We began with a nanobody of 125 residues that had no reliably predicted way of sitting on its target, a helix-turn-helix transcriptional regulator from a Deltaproteobacteria bacterium. Every structure and every effect on binding described here was computed rather than measured.

The target sequence: MTGQDLKKWRKRWGITQIELARLLGTYQETISRWEREKRGIPSHLSLALEALEHRLMKGGKNGFAGRMPRVQKAK

The starting nanobody: QVQLVESGGGVVQPGRSLRLSCAASGSDMILLEEGWYRQAPGKQRELVASINIVIGTPNYADSVKGRFTISRDNSKNTMYLQMNSLKPEDTAVYYCYAWYLRPRPNGRVSFYDYWGQGTQVTVSS

This is the structural model for those sequences.
Amino acid sequence: MTGQDLKKWRKRWGITQIELARLLGTYQETISRWEREKRGIPSHLSLALEALEHRLMKGGKNGFAGRMPRVQKAK
Amino acid sequence: QVQLVESGGGVVQPGRSLRLSCAASGSDMILLEEGWYRQAPGKQRELVASINIVIGTPNYADSVKGRFTISRDNSKNTMYLQMNSLKPEDTAVYYCYAWYLRPRPNGRVSFYDYWGQGTQVTVSS
Repeated sequence: MTGQDLKKWRKRWGITQIELARLLGTYQETISRWEREKRGIPSHLSLALEALEHRLMKGGKNGFAGRMPRVQKAK
Repeated sequence: QVQLVESGGGVVQPGRSLRLSCAASGSDMILLEEGWYRQAPGKQRELVASINIVIGTPNYADSVKGRFTISRDNSKNTMYLQMNSLKPEDTAVYYCYAWYLRPRPNGRVSFYDYWGQGTQVTVSS
């Protein structure tokens, strides 16, 4: 997975660099560097993103209709 | 909307143990991360313990490693913090939190943070 592939993946889901950094337990600047560089991303990161993607696909299929009101901020 | 309710706080002597509970209301959102923060008088809120589904292993503050253990009972939708060998410096209000993700119809996602109201832990000499 290239940095360009990571950026496309993140934007497909509408995830910010800050949100992705939190998901991966790293800093926003690390995500930014990965996305700006054309070097490979660690393979364990690719596996982690695949696992998250599978959960997103399940949630989207089962929780789509009628159970997803407006977004609400939590304190 | 998710509600988080802490319980299990109290007053104990140094060296004793407490177990905190954080019961969450049901939700069709995806739980991404959950954990505990604490705030002592005159100090900033600090992370105590957390677990994130992508990382998969608990993260602990250095001050509590080896003494505190985070765990979960999925059948009760409840998270726990086992606090052993308590010290006076562990005195604080302990807050649980949970971070959720909701898939949207447009194919994007939204994120939500929820916090409990806090439970007091006092370790008095």

Residues are numbered sequentially along each chain, without an antibody numbering scheme. Each step mutated the nanobody and was compared with the parent sequence, meaning the best design up to that point.

The first step paired D28S in CDR1 with P105S in CDR3, and the predicted stability of the complex stayed about level. Serines replaced a negative charge and a rigid proline, but the nanobody still found no definite placement.

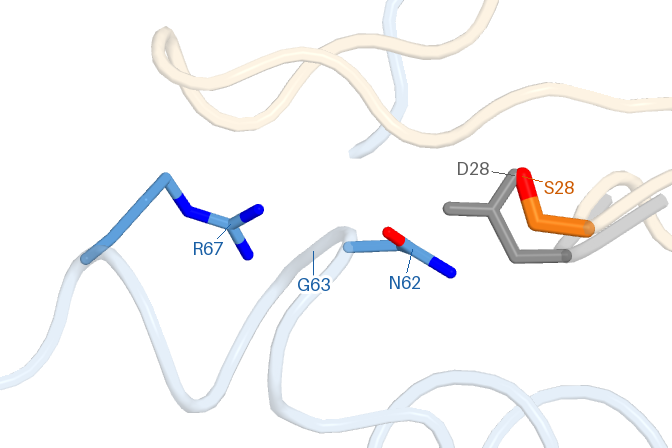
D28S is shown with target Asn62, Gly63 and Arg67, the old side chain in gray, the new in orange and target residues in blue. Dashes in these pictures mark polar contacts in a single prediction; the text follows the consensus of the predictions, so the two can differ.

E34D, in CDR1, was predicted to leave the complex essentially unchanged. The mutation shortened the side chain while keeping its charge, and the binding geometry remained uncertain.

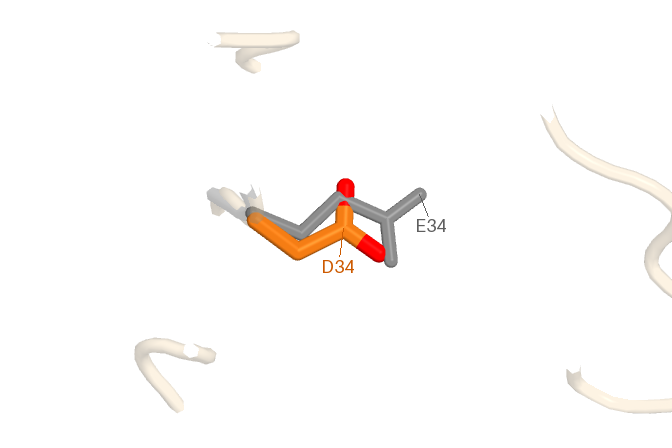
E34D is shown with the old binder laid onto the new pose and no target residue close enough to draw.

Next came N52W in CDR2 with Y112S in CDR3, a pair predicted to destabilize the complex. One loop gained a bulky aromatic side chain and the other lost one. Without a trustworthy pose, no contact could explain the result.

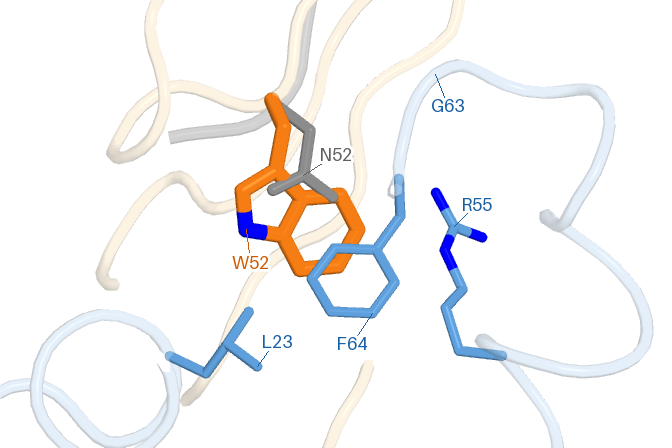
N52W is shown with target Leu23, Arg55, Gly63 and Phe64, the old binder laid onto the new pose.

L31I in CDR1, together with N52R, was also predicted to destabilize the complex, again with no dependable pose. Tryptophan and arginine were both much larger than the binder's Asn52, but each had a companion mutation, so size was only a possible cause.

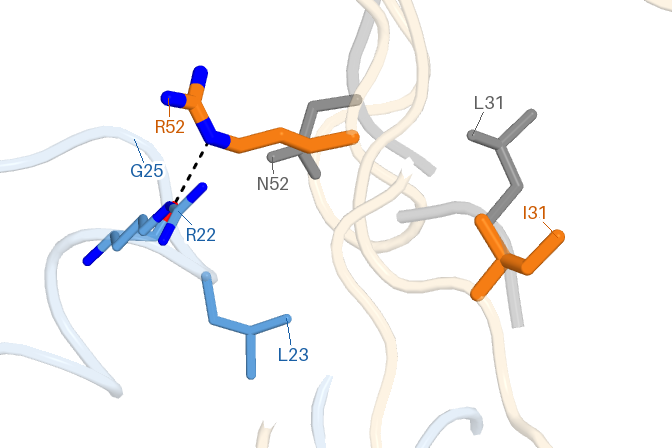
N52R and L31I appear with target Arg22, Leu23 and Gly25.

Combining P103T, N106S and R108K in CDR3 made little difference to predicted stability. This variant did offer contacts to inspect. Its Lys108 hydrogen-bonded to the backbone of target Lys11 and lay against target Trp13, its Thr103 grazed target Leu56, and its Ser106 had no lasting partner. The mutations were not kept.

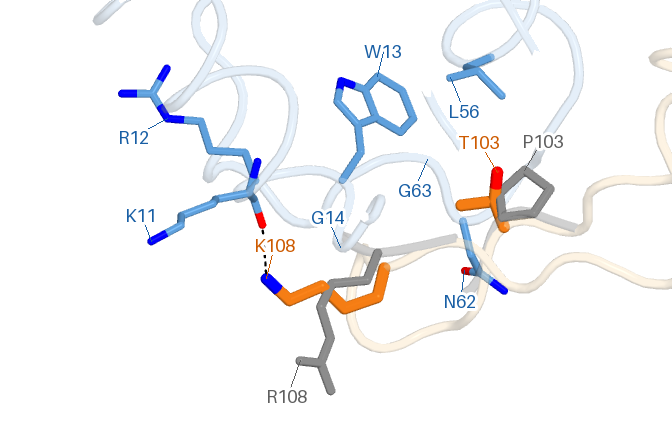
R108K and P103T appear with target Lys11, Arg12, Trp13 and Leu56.

R108K alone was predicted neither to stabilize nor to destabilize the complex appreciably. Exchanging one positive side chain for another was not enough to settle the pose.

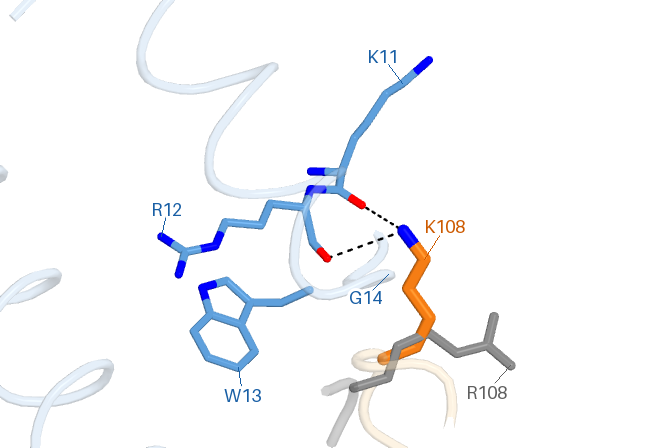
R108K is drawn beside target Lys11, Arg12, Trp13 and Gly14.

With D113V in CDR3, the prediction was a less stable complex. A carboxylate gave way to a branched hydrophobic group, but neither design was placed surely enough to show what had been lost.

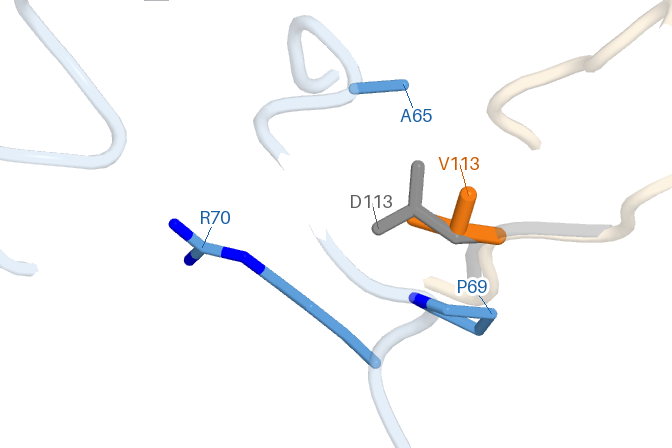
D113V is shown with target Ala65, Pro69 and Arg70, the old binder laid onto the new pose.

The step carrying L31N, W99N and Y114D was predicted to destabilize the complex. All three mutations removed nonpolar surface that might otherwise have been buried, though the unresolved pose left that a guess. The starting design was still the parent sequence.

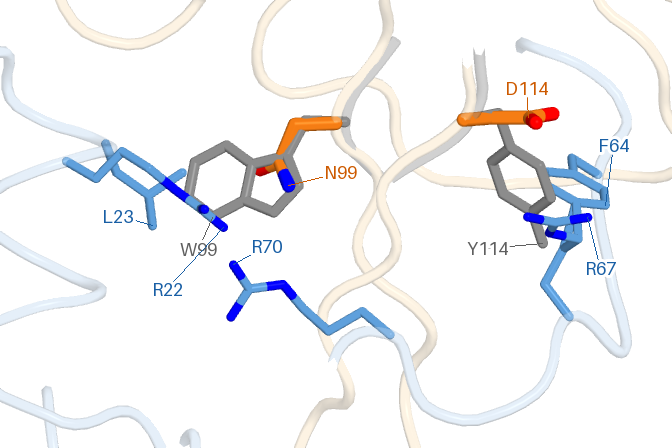
W99N and Y114D are shown with target Arg22, Leu23, Phe64, Arg67 and Arg70, the old binder laid onto the new pose.

Then came L101I, P103T and R108K, which were predicted to stabilize the complex greatly. A defined pose emerged, with the binder's Ile101 resting against target Leu56 and its Thr103 hydrogen-bonding to that leucine's backbone. Its Lys108 bonded to the backbone of target Lys11 and Arg12 and lay along Trp13. Lysine suits such a helix end, offering an amine to exposed carbonyls and a hydrocarbon stem to the aromatic ring.

P103T and R108K had been neutral alongside N106S, so the gain may have needed Ile101, the retained Asn106, or both. All three mutations entered the parent sequence.

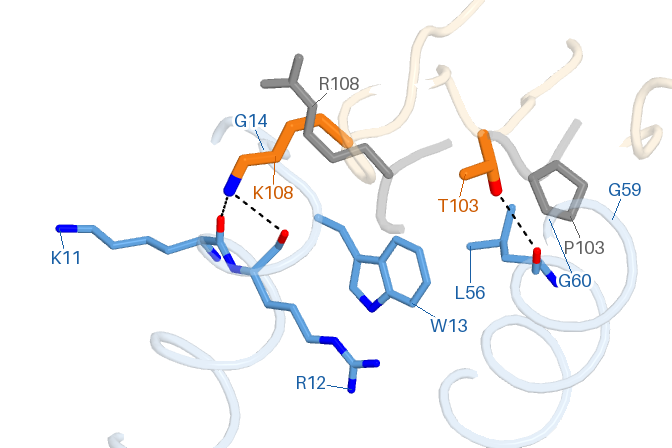
R108K and P103T appear with target Lys11, Arg12, Trp13, Leu56 and Gly60.

Adding R104L and V109A in CDR3 was predicted to stabilize the complex further, and both were carried forward. Binder position 104 had no steady partner before or after. At 109, alanine kept valine's backbone hydrogen bond and packing with target Trp13 but gave up target Ile15 and Leu56.

The pose shifted, bringing binder Thr103 against target Gly60, while binder Asn52 lost its bond to the backbone of target Arg22 and binder Ile55 left target Leu24. Perhaps the smaller side chain let the loop seat better, but neither mutation was tested alone.

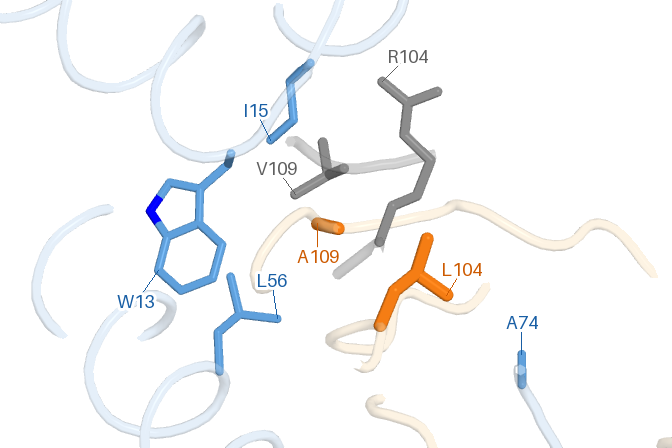
V109A and R104L appear with target Trp13, Ile15, Leu56 and Ala74.

R102Q with K108D was predicted to destabilize the complex severely, and the pose became uncertain. The binder's Arg102 had only brushed target Leu56, whereas its Lys108 had held the backbone of target Lys11 and Arg12. An aspartate side chain cannot donate those hydrogen bonds, making K108D the likelier cause.

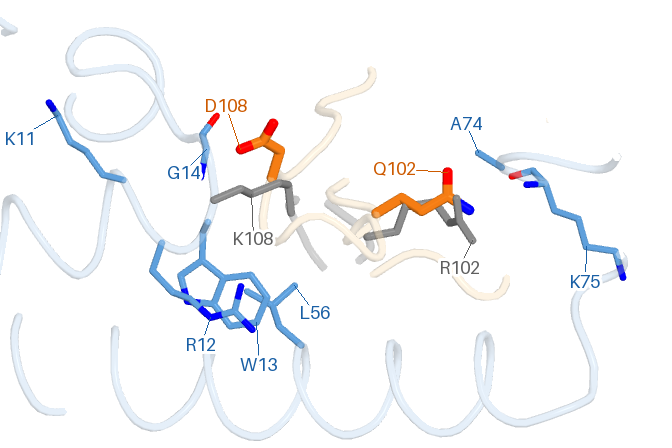
K108D and R102Q are shown with target Lys11, Arg12, Trp13 and Leu56, the variant laid onto the earlier pose.

P58L, in CDR2, was predicted to stabilize the complex and joined the parent sequence. Neither proline nor leucine steadily touched the target, so the effect was presumably indirect, perhaps through a freer backbone. As the pose shifted, binder Ile55 regained target Leu24 and binder Phe111 reached target Leu23, while binder Val54 let go of target Leu23 and Ala48.

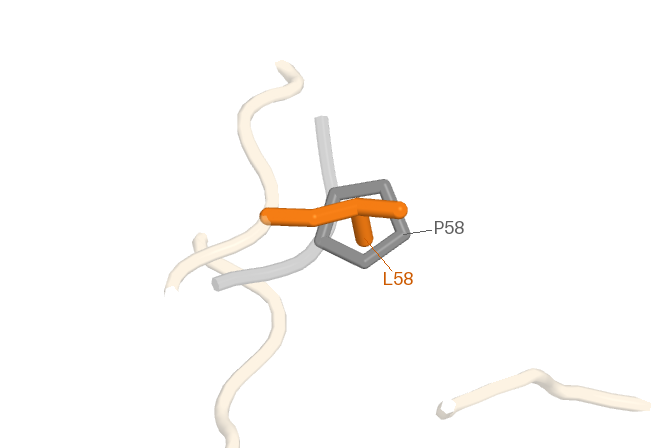
P58L is shown with no target residue near enough to draw.

For T103E, A109P and F111L together, a large destabilization was predicted, with no reliable pose. In the parent sequence, Thr103 had bonded to the backbone of target Leu56, Ala109 had paired backbone to backbone with target Trp13, and Phe111 had covered target Ile15, Glu19 and Leu23. Glutamate added charge, proline removed a backbone NH and leucine lacked the flat ring, so any of them could have been responsible.

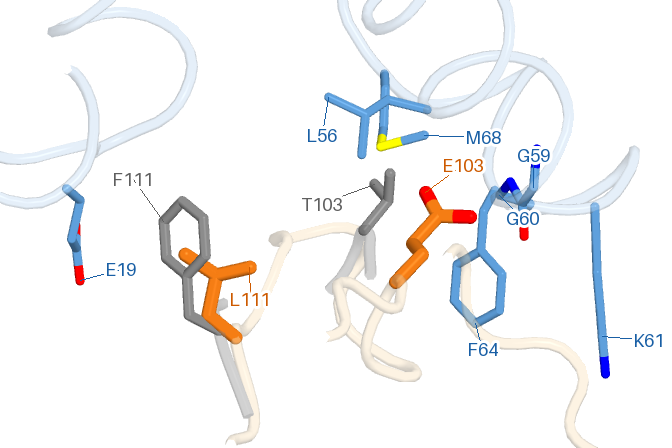
T103E and F111L are shown with target Glu19, Leu56, Gly60 and Phe64, the variant laid onto the earlier pose.

P105V and F111S were likewise predicted to destabilize the complex sharply. The binder's Pro105 had leaned on target Phe64, and serine could hardly fill the space its Phe111 had occupied. Lost nonpolar packing at either site might explain why no clear pose survived.

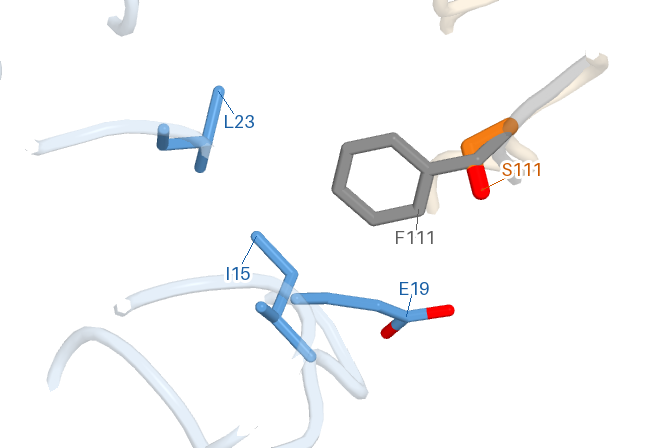
F111S is shown with target Ile15, Glu19 and Leu23, the variant laid onto the earlier pose.

The next step, F111Y alone, was predicted to destabilize the complex greatly. Adding just a hydroxyl left the nanobody without a convincing placement. The patch formed by target Ile15, Glu19 and Leu23 apparently wanted a snug nonpolar ring and had no room, or no suitable partner, for a polar tip.

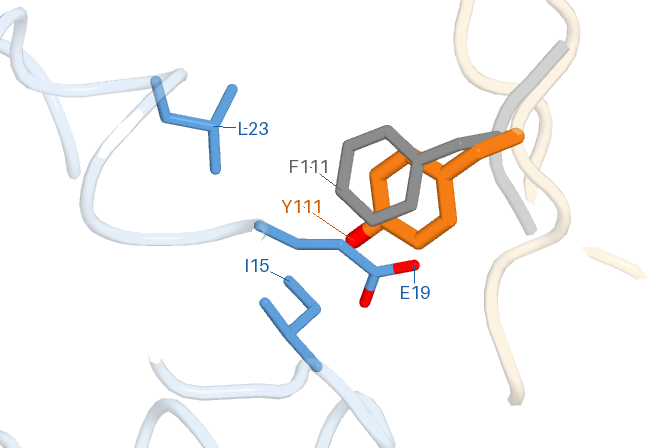
F111Y is shown with target Ile15, Glu19 and Leu23, the variant laid onto the earlier pose.

I55F with K108F gave a complex predicted to be far less stable. Where binder Ile55 had touched target Leu24, phenylalanine also reached His44, Leu45 and Ala48. Binder Phe108 lay against target Arg12, Trp13 and Gly14 but lacked lysine's hydrogen bonds. The pose moved, and target Leu23 lost its backbone bond to binder Asn52 and its packing with binder Phe111. The added surface seemingly could not repay those losses.

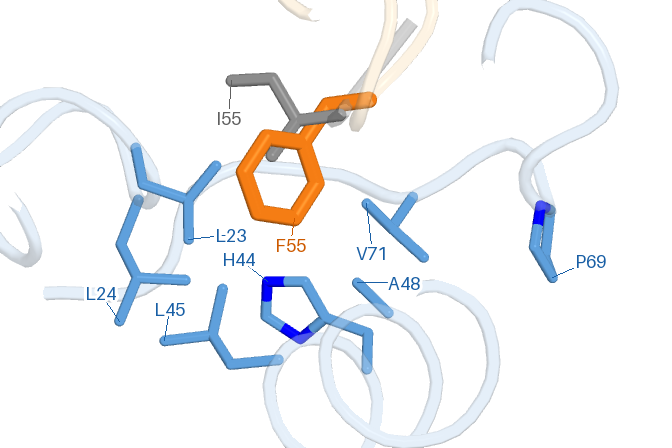
I55F is shown with target Leu24, His44, Leu45 and Ala48, the old binder laid onto the new pose.

D113Y was predicted to destabilize the complex strongly. The binder's Asp113 had formed a salt bridge with target Arg22, which tyrosine merely skimmed. Together with the earlier D113V result, this suggested that the position needed its negative charge.

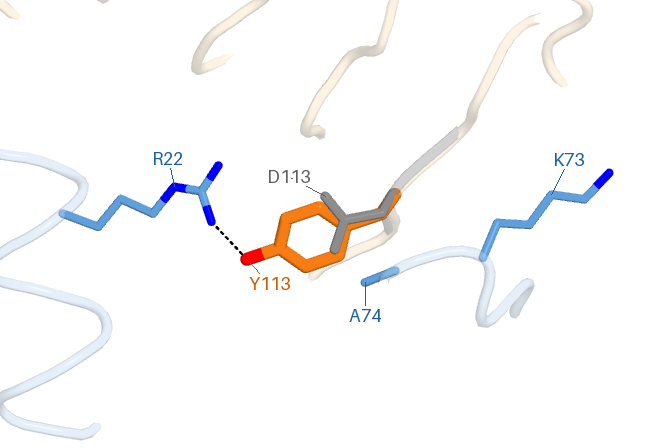
D113Y is shown with target Arg22, Lys73 and Ala74, the old binder laid onto the new pose.

Pairing Y97D with T103S in CDR3 was predicted to destabilize the complex. Binder Asp97 made a salt bridge with target Arg22, which tyrosine had scarcely reached. Binder Ser103 kept the bond to the backbone of target Leu56 and packed there instead of on Gly60, and binder Val54 regained target Leu23. These plausible contacts did not explain the decline.

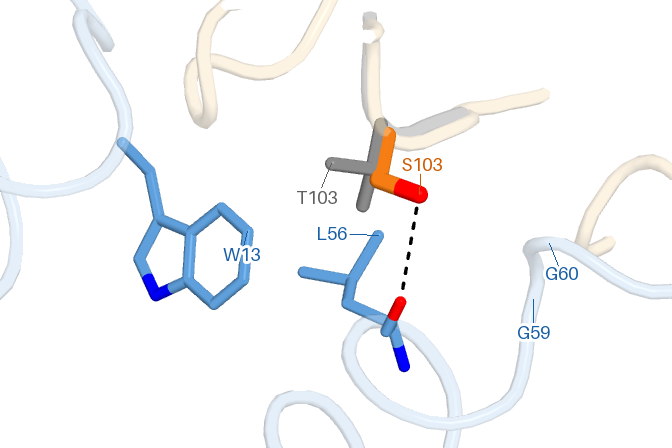
T103S is shown with target Trp13, Leu56, Gly59 and Gly60, the old binder laid onto the new pose.

L31F and L32D in CDR1, joined by N52D in CDR2, were predicted to destabilize the complex severely, leaving no dependable pose. The binder's Leu31 had only grazed target Arg55, but its Leu32 had nestled against target Leu23 and Leu52, and its Asn52 had hydrogen-bonded to the backbone of target Arg22 and Leu23. Aspartate is poorly suited both to lying among leucines and to facing backbone carbonyls, so either new charge might have been responsible.

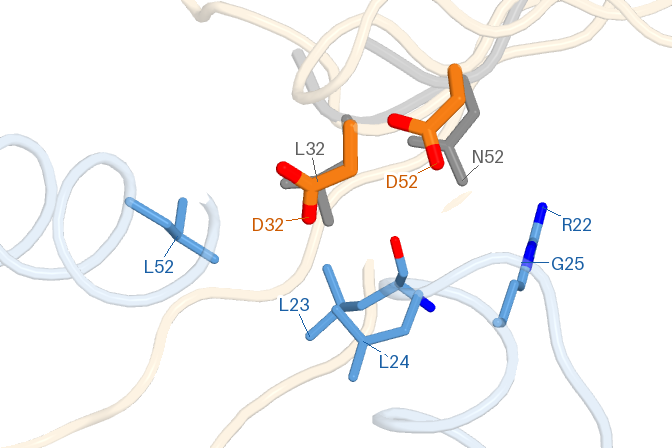
N52D and L32D are shown with target Arg22, Leu23, Leu24, Gly25 and Leu52, the variant laid onto the earlier pose.

The best design overall therefore carried P58L, L101I, P103T, R104L, R108K and V109A. It was predicted to form a far more stable complex than the starting nanobody, with a confidently modelled interface.

Its sequence: QVQLVESGGGVVQPGRSLRLSCAASGSDMILLEEGWYRQAPGKQRELVASINIVIGTLNYADSVKGRFTISRDNSKNTMYLQMNSLKPEDTAVYYCYAWYIRTLPNGKASFYDYWGQGTQVTVSS

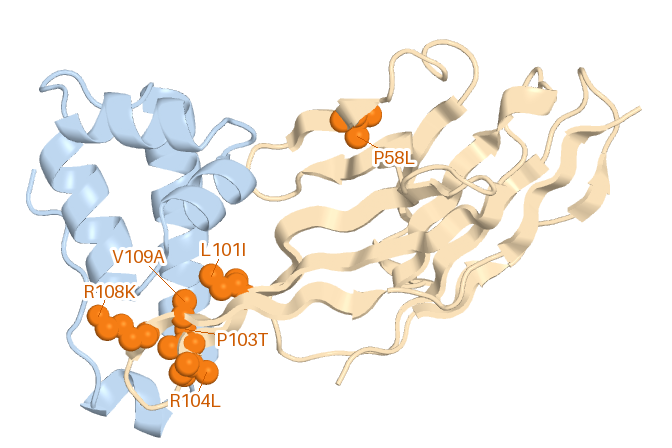
The whole final complex is shown with the target in pale blue, the binder in pale orange and side chains that differ from the start as orange spheres.

So what did this target want from a binder? The predictions favored nonpolar packing framed by backbone hydrogen bonds. The binder's Phe111 covered target Ile15, Glu19 and Leu23, and its Leu32, Trp99 and Ile55 extended that cover around target Leu23 and Leu24. Its Ile30 and Ile101 met target Leu56, and its Pro105 met target Phe64.

For the hydrogen bonds, the favored binder had a long, positive donor at 108 for target Lys11 and Arg12, and a small residue with an available backbone at 109 for target Trp13. It also had threonine at 103 for target Leu56 and asparagine at 52 for target Arg22 and Leu23. Acidic side chains at binder positions 33 and 113 paired with target Arg22, and leucine at binder position 58 seemed to help indirectly.

The clearest things to avoid, each tested alone, were adding a hydroxyl to Phe111 and removing the charge of Asp113. With less certainty, because the mutations came in groups, the predictions also disfavored acidic or aromatic residues at 108, replacing Asn52, and making the binder's nonpolar contact residues polar.